# Redesigning a minibinder for a carboxymuconolactone decarboxylase family protein

The target is a carboxymuconolactone decarboxylase family protein from Nevskiaceae.

Target sequence: MSRYDRKKGVEVFNEVYCGKVPLPAEEGQSPFLDYMLETLFGTLWADETLSIRDRRLLLIGAIAAQGDPTTLTIQLRSALLRGELTPAQLDAVAVFLTQYVGYPKGSQLFTVCNSVKAEAPQK

Starting binder: RDYSAYDPYTAEQLTPLIAIIKLPRQAIINLARNMKNPTPEERARVAEALEDANELIRALRRRRREVRAAAGEGPSDDDDDDDDDLPPQ

Folding the sequences together gives this model.
Amino acid sequence: MSRYDRKKGVEVFNEVYCGKVPLPAEEGQSPFLDYMLETLFGTLWADETLSIRDRRLLLIGAIAAQGDPTTLTIQLRSALLRGELTPAQLDAVAVFLTQYVGYPKGSQLFTVCNSVKAEAPQK
Amino acid sequence: RDYSAYDPYTAEQLTPLIAIIKLPRQAIINLARNMKNPTPEERARVAEALEDANELIRALRRRRREVRAAAGEGPSDDDDDDDDDLPPQ
């Protein structure tokens, strides 16, 4: 697929992150952002075979297994803001994933869920 | 490259930006590994994208250290891990 996917990639990127992550570089200014928008967002995230919600749930699982709380926070926050998951569903995700990633990483996942839910009354 | 667009950001804002950049950087590394018979041009484009990502992460981490120093916060534990996950210059 071609460079046409960059424009679609920008649209999808802003959907995935609720417009909260600015993309200041214009086309041609950042080889990284150009490639990211064309490939990851313009082809993979944009592929409707799986919804954004489905892809996010997969990504949350993968990140939880890695134990990266900052990246988890970003995904869980976006899931709440977009209405992909309710606060109760965040808890259900944490309960479920804990069984597969183990209690140290599961505890971290609950900590992040609670932190993100504490933001939700303002969002 | 000029990363001054990020100069107004606080350390609290820079931390999630670094994380957001690192995730797609790793995904691009994996995509490159799965390319079937990439042309030299495709290889060069991926390499340039990853080099740019590395430079951006380094710049954002440096800026976060500067912001923290200007605020009188002294070094943070995440400052000690700066660039360990990146290739050497």

All structures and binding effects described here are computed predictions, not measurements.

## Y9W, I21V, M35Q and E48Q

What happens when four replacements enter the starting binder, our first parent sequence? Binder Y9 touches target P22, I21 meets target F32, E48 meets target P31, and M35 has no lasting contact.

Prediction: The mutant is predicted to be harmful and is dropped. W9 extends across target P22, L23 and P24, while V21 and Q48 keep their partners. These contacts don't explain the setback.

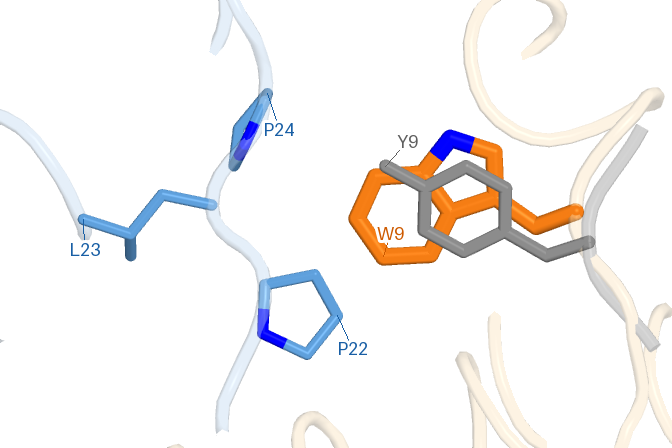
Y9W near target P22, L23 and P24, with the old binder overlaid on the new pose; the old side chain is gray, the new orange and the target blue. Throughout, dashed lines are the polar contacts of just the one model drawn; the discussion ignores those that don't recur across predictions.

## D52I

How does isoleucine fare at D52? This aspartate in the binder's second helix rests against target S30, P31 and F32, hydrogen bonding to S30 and the F32 backbone.

Prediction: D52I is predicted to be very harmful and is discarded. No reliable binding pose emerges. Isoleucine's side chain cannot hydrogen bond, so the binder probably loses a polar anchor.

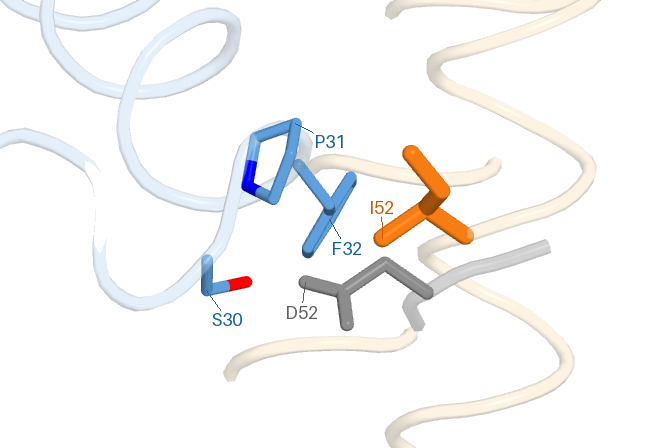
D52I beside target S30, P31 and F32.

## R1I and Y6M

What about the binder's opening loop, where R1 touches target P31 and Y6 lies against target P24?

Prediction: This pair is predicted to be harmful, so the parent sequence stays. I1 shifts to target Q29, and M6 remains on target P24. Leaving P31 may matter, but neither replacement is tried alone.

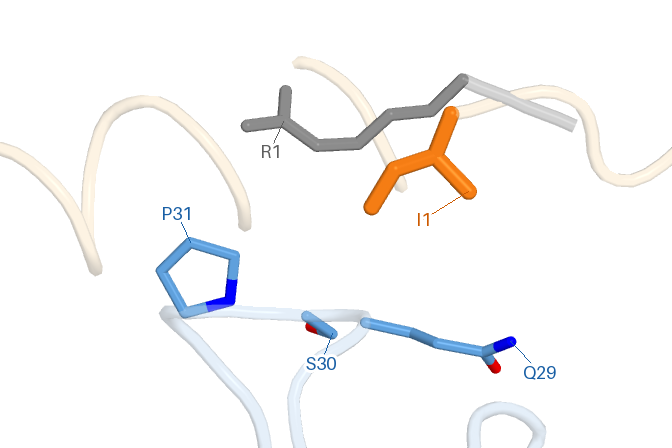
R1I with target Q29, S30 and P31.

## Y6W, L23F, I28F and D52I

What do three larger aromatics do alongside D52I? Binder Y6 touches target P24. In the first helix, L23 meets target L59, I63 and T71, and I28 meets target F32, Y35 and M36. D52 bonds to target S30 and F32.

Prediction: The combination is predicted to be severely harmful and is set aside. It yields no trustworthy pose. D52I did that alone, so the aromatics cannot be judged.

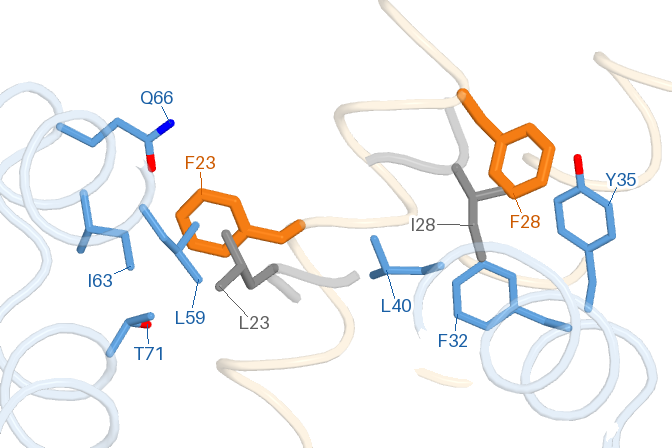
L23F and I28F among target F32, Y35, L40, L59, I63, Q66 and T71.

## L23I

Does side-chain shape matter at binder L23, which nestles against target L59, I63 and T71?

Prediction: L23I is predicted to be harmless, but brings no gain and is not kept. I23 retains those partners and adds target Q75, while binder I28 loses target M36. This mostly hydrophobic patch seems to accept either isomer.

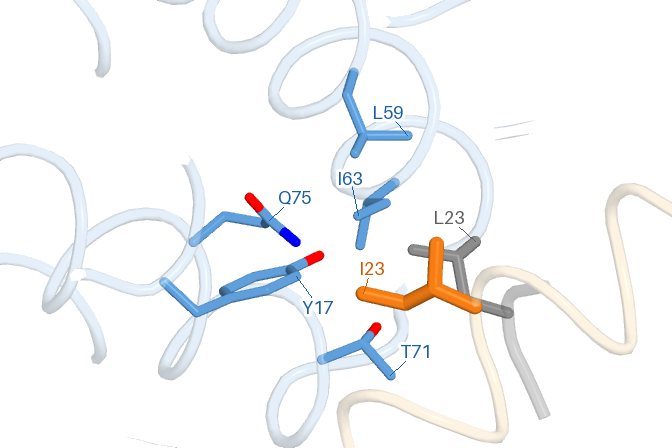
L23I with target Y17, L59, I63, T71 and Q75.

## E48I

What if E48, which leans on target P31 from the binder's second helix, becomes hydrophobic?

Prediction: The replacement is predicted to be harmless, with no advantage, leaving the parent sequence unchanged. I48 still touches target P31, and binder I20 picks up target F13. Contact with a proline ring apparently needs no charge.

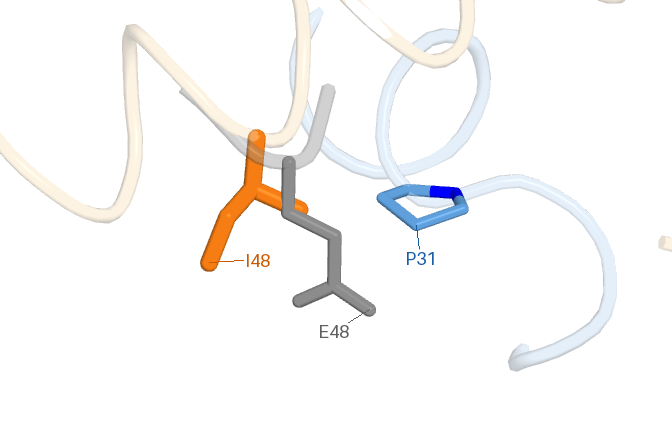
E48I next to target P31.

## A5W and E48P

How do tryptophan and proline fare where binder A5 touches target P24 and E48 touches target P31?

Prediction: Together they are predicted to be neutral and are not adopted. W5 spans target P24, A25 and L33, whereas P48 only grazes target P31. Binder K22 gains a salt bridge to target D68, and V46 loses target Y35. Gains and losses may cancel.

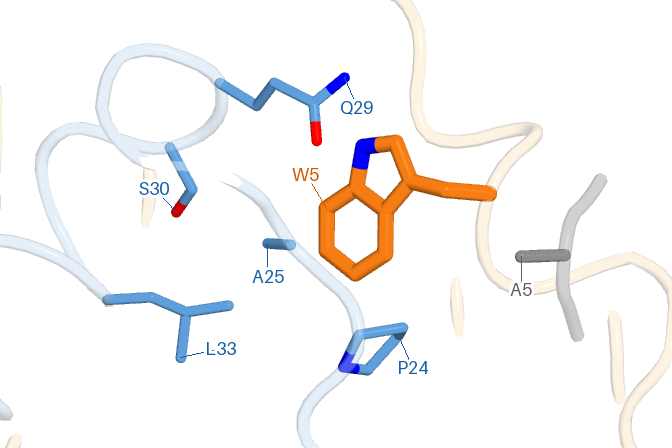
A5W with target P24, A25, Q29, S30 and L33.

## I28L

What does leucine do at I28, where the binder's first helix meets target F32, Y35 and M36?

Prediction: I28L is predicted to be helpful, and the mutant becomes the parent sequence. L28 keeps target F32 and Y35 but releases M36. Binder L17 gains target V21, and target L40 trades binder A27 for binder P24. Moving the side-chain branch may let this version of the helix settle better.

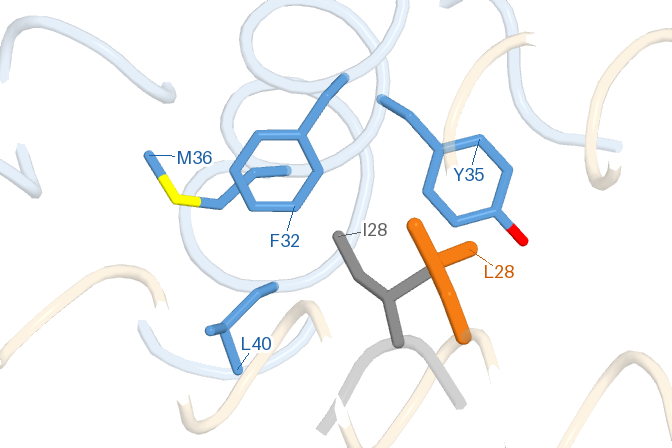
I28L among target F32, Y35, M36 and L40.

## D7N

Does charge matter at D7, a binder loop residue with no stable target contact?

Prediction: D7N is predicted to be harmless, changing little, and is left out. N7 also stays clear of the target, which probably explains the indifference.

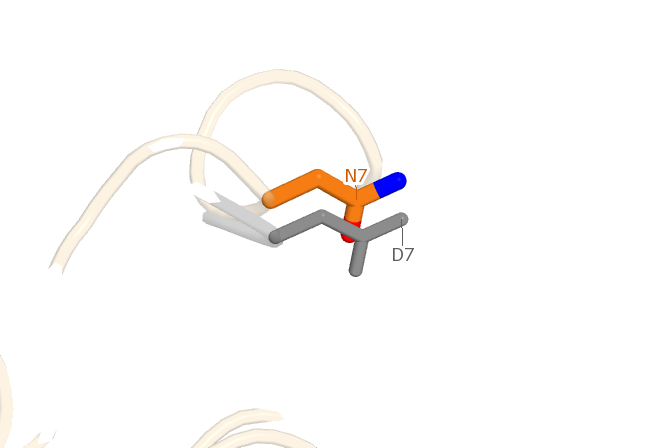
D7N, with no target residue close enough to draw.

## I20L

How does leucine suit binder I20, a first-helix residue now touching target Y17, V21 and I74?

Prediction: This swap is predicted to be harmful, and I20 stays. L20 keeps target Y17 and I74 but exchanges V21 for F13. Binder A19 gains a backbone hydrogen bond to target T71, and L23 picks up target L59 and T71. Isoleucine may fit this hydrophobic pocket better, though the contacts alone don't explain the decline.

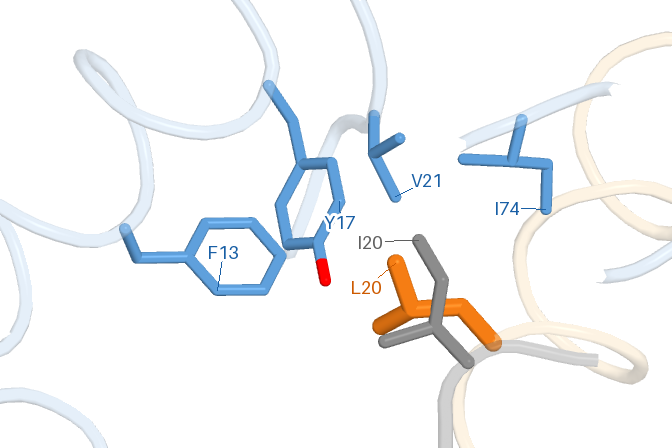
I20L among target F13, Y17, V21 and I74.

## R45Y and E48R

What follows from rearranging charges on the binder's second helix? R45 lies against target Y35 and forms a salt bridge with target E38, while E48 touches target P31.

Prediction: The pair is predicted to be helpful and enters the parent sequence. Y45 keeps target Y35 without the salt bridge, and R48 only brushes target P31. Binder R25 gains target F32 as R1 leaves target P31. Aromatic contact with Y35 may contribute, but the credit cannot be divided.

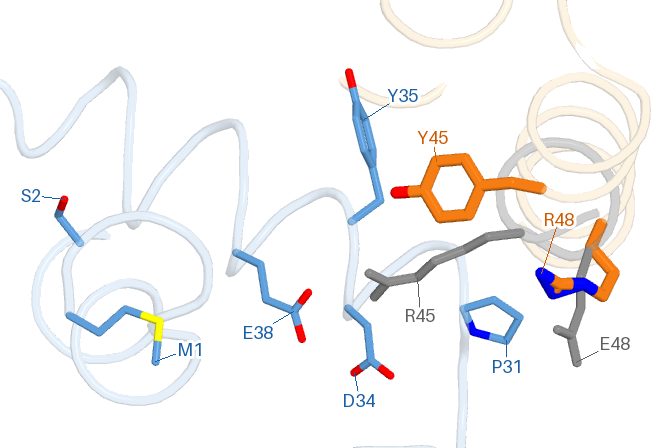
R45Y and E48R with target M1, S2, P31, D34, Y35 and E38.

## P24A, L28I, L31M and R48E

How do two new replacements combine with two reversions? Binder P24 touches target F32, M36 and L40, and L28 touches target F32 and Y35. L31 currently lacks a steady partner, and R48 skims target P31.

Prediction: All four are carried forward, as the mutant is predicted to be helpful. A24 touches only target M36, which I28 also regains. M31 reaches target T39 and L40, and E48 returns to target P31. Binder Y9 now hydrogen bonds to the target P22 backbone, and Y45 to target E38, though L56 leaves target F32. Removing proline may regularize the first helix, and flexible methionine may reach farther, but neither effect is isolated.

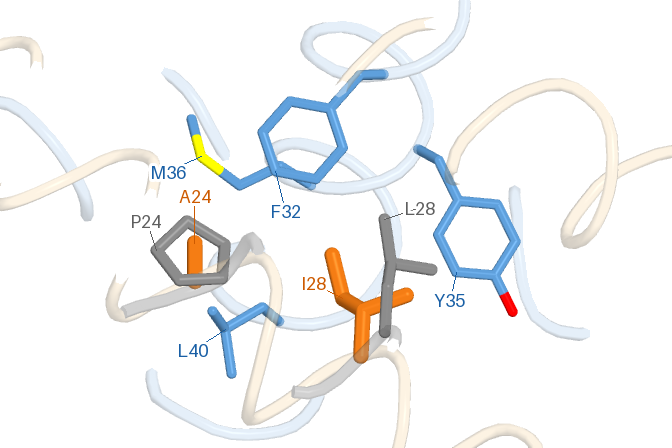
P24A and L28I with target F32, Y35, M36 and L40.

## Y9A, E42M, Y45W and A49L

What happens with a more hydrophobic second helix and a trimmed loop? Binder Y9 touches target P22 and P24, bonding to the P22 backbone. Y45 and A49 meet target Y35, Y45 also bonds to target E38, and E42 has no lasting contact.

Prediction: These replacements are predicted to be harmful and are dropped. A9 loses its contacts, although binder Y6 takes over the P22 bond. W45 keeps target Y35 but not E38, and L49 adds target P31. Losing the tyrosines may hurt, as may E42M, which stays off the target.

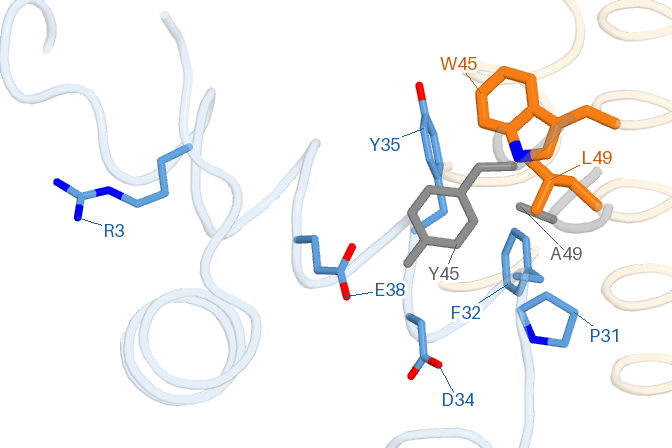
A49L and Y45W with target R3, P31, F32, D34, Y35 and E38.

## M31P

What does proline do at M31, where the binder's first helix touches target T39 and L40?

Prediction: M31P is predicted to be strongly harmful, so methionine stays. Binder P31 holds neither partner. Proline lacks methionine's reach and a backbone hydrogen-bond donor, so it probably distorts the helix as well as giving up contacts.

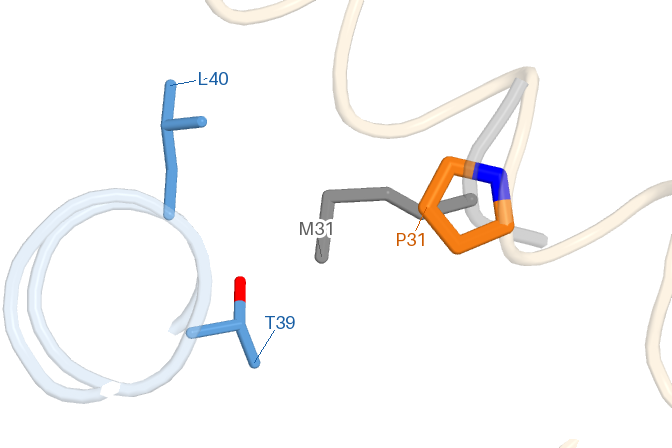
M31P near target T39 and L40.

## E42V and D52R

How does the binder respond to replacing two acids? E42 has no steady partner, while D52 touches target P31 and hydrogen bonds to target S30 and the F32 backbone.

Prediction: The mutant is predicted to be harmful and is not retained. V42 stays off the target, and R52 keeps only target P31. Binder Y9 also loses its hydrogen bond. Arginine cannot accept hydrogen bonds as aspartate does, a plausible cause, though E42V may contribute.

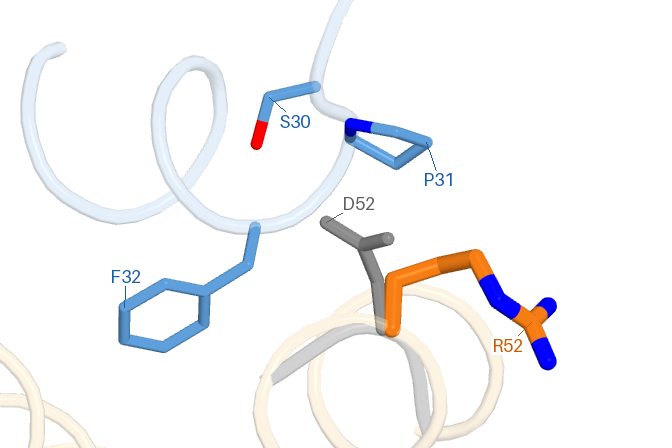
D52R beside target S30, P31 and F32.

## E42I

What about changing only E42, a residue in the binder's second helix without a stable target contact?

Prediction: E42I is predicted to be harmful, and glutamate remains. I42 makes no steady contact either, but others shift: binder R1, L23 and R25 lose target P31, L59 and F32 respectively, while K22 pairs with target D68. The effect is probably indirect, perhaps through the binder's fold, and could also underlie the E42M and E42V results.

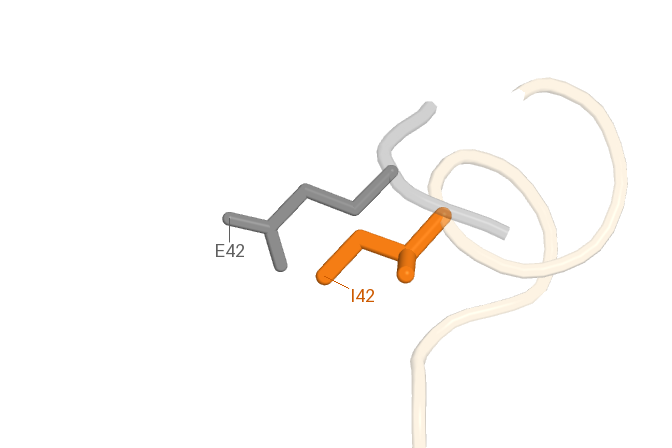
E42I, with the old binder overlaid on the new pose and no target residue near enough to draw.

## P16E, M31A, Y45Q and A53R

What happens when replacements span both binder helices? P16 touches target I74, M31 meets target T39 and L40, Y45 engages target Y35 and E38, and A53 sits against target F32.

Prediction: This set is predicted to be highly harmful and is discarded. No dependable pose is found. Placing charges against hydrophobic I74 and F32 while shrinking other contacting side chains could explain it, but no single culprit is identifiable.

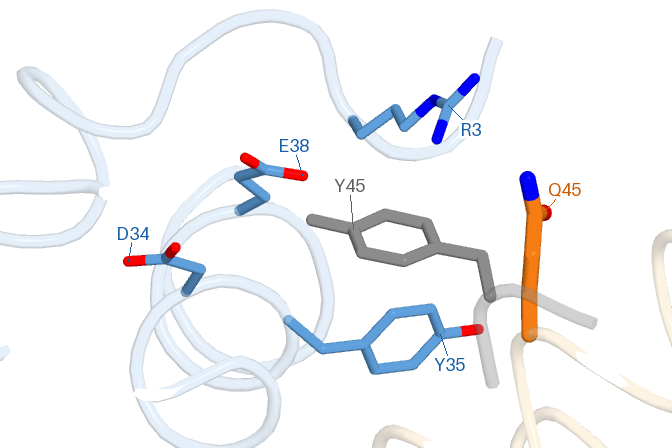
Y45Q with target R3, D34, Y35 and E38, the mutant overlaid on the earlier design's pose.

## I21L and A49L

How do leucines suit binder I21, against target F32, and A49, against target Y35?

Prediction: The pair is predicted to be harmless without improving on the parent sequence, which stays. L21 adds target M36 and L49 adds target P31, while binder R1, L23 and R25 lose contacts. There seems to be room for leucine, but little reward.

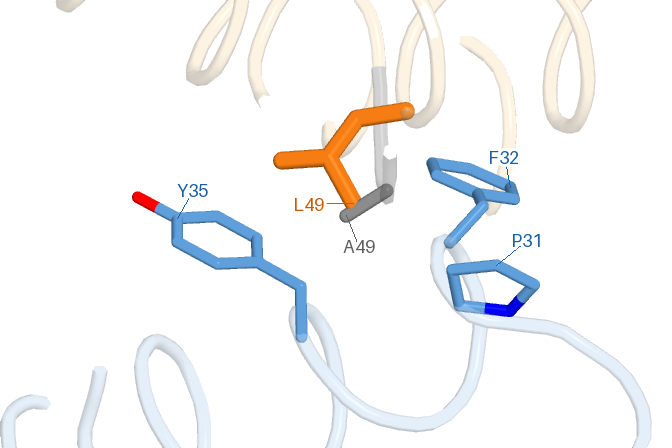
A49L with target P31, F32 and Y35.

## Y6I, I21V, M31L and Y45R

What if positions 31 and 45 revert alongside two smaller side chains? Binder Y6 touches target P24, I21 meets target F32, M31 meets target T39 and L40, and Y45 engages target Y35 and E38.

Prediction: Overall, the mutant is predicted to be neutral and is not adopted. I6 and V21 keep their partners, and L31 moves to target Y35. R45 touches target M1 and Y35 and restores the E38 salt bridge. Apparently neither M31 nor Y45 is indispensable.

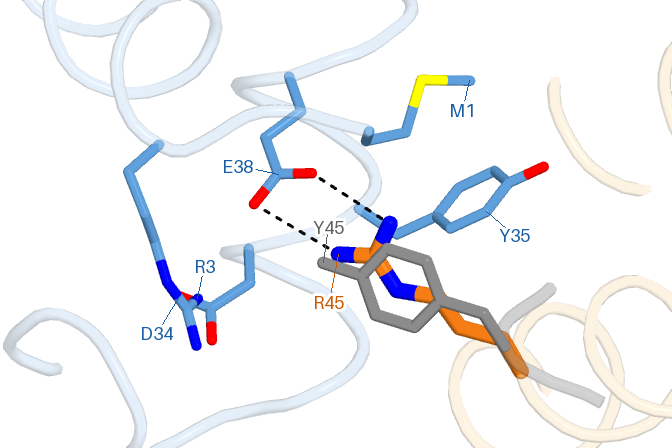
Y45R with target M1, R3, D34, Y35 and E38.

## What this target wants from a binder

The best design comes from the P24A, L28I, L31M and R48E mutant. It differs from the start by P24A, L31M and R45Y, and is predicted to bind far better, with a confidently modelled interface.

Final binder: RDYSAYDPYTAEQLTPLIAIIKLARQAIINMARNMKNPTPEERAYVAEALEDANELIRALRRRRREVRAAAGEGPSDDDDDDDDDLPPQ

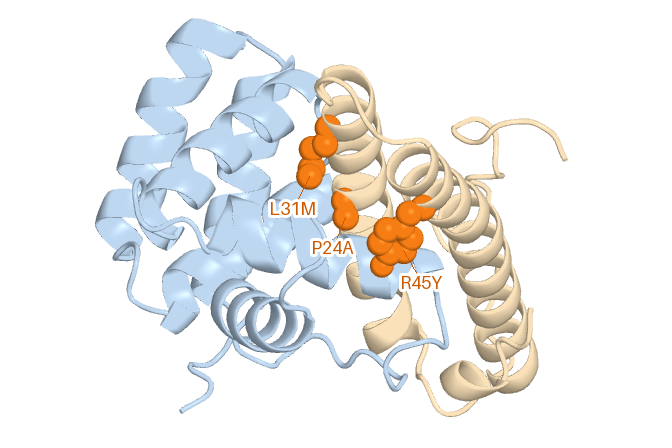
The final complex, with the target pale blue, the binder pale orange and side chains differing from the start as orange spheres.

The predictions favor a hydrophobic first helix. Binder I20, preferred over leucine, sits among target F13, Y17, V21 and I74. Position 23 accepts leucine or isoleucine against target L59 and T71. Aliphatic residues at 21, 24 and 28 cover target F32, Y35 and M36, with the best isomer at 28 possibly depending on its neighbors. M31 reaches target T39 and L40, though leucine also appears workable there.

On the second helix, the predictions favor D52 for its hydrogen bonds to target S30 and the F32 backbone. Tyrosine or arginine at 45 can lie against target Y35 while offering a polar group to E38, and position 48 is permissive. In the binder's opening loop, Y6 and Y9 cover target P24 and P22.

The predictions argue against replacing D52, putting proline at 31, or making E42 hydrophobic despite its lack of target contact. Charges at 16 and 53 are suspect, though tried only in combination. Extra contacts alone do not guarantee better predicted binding.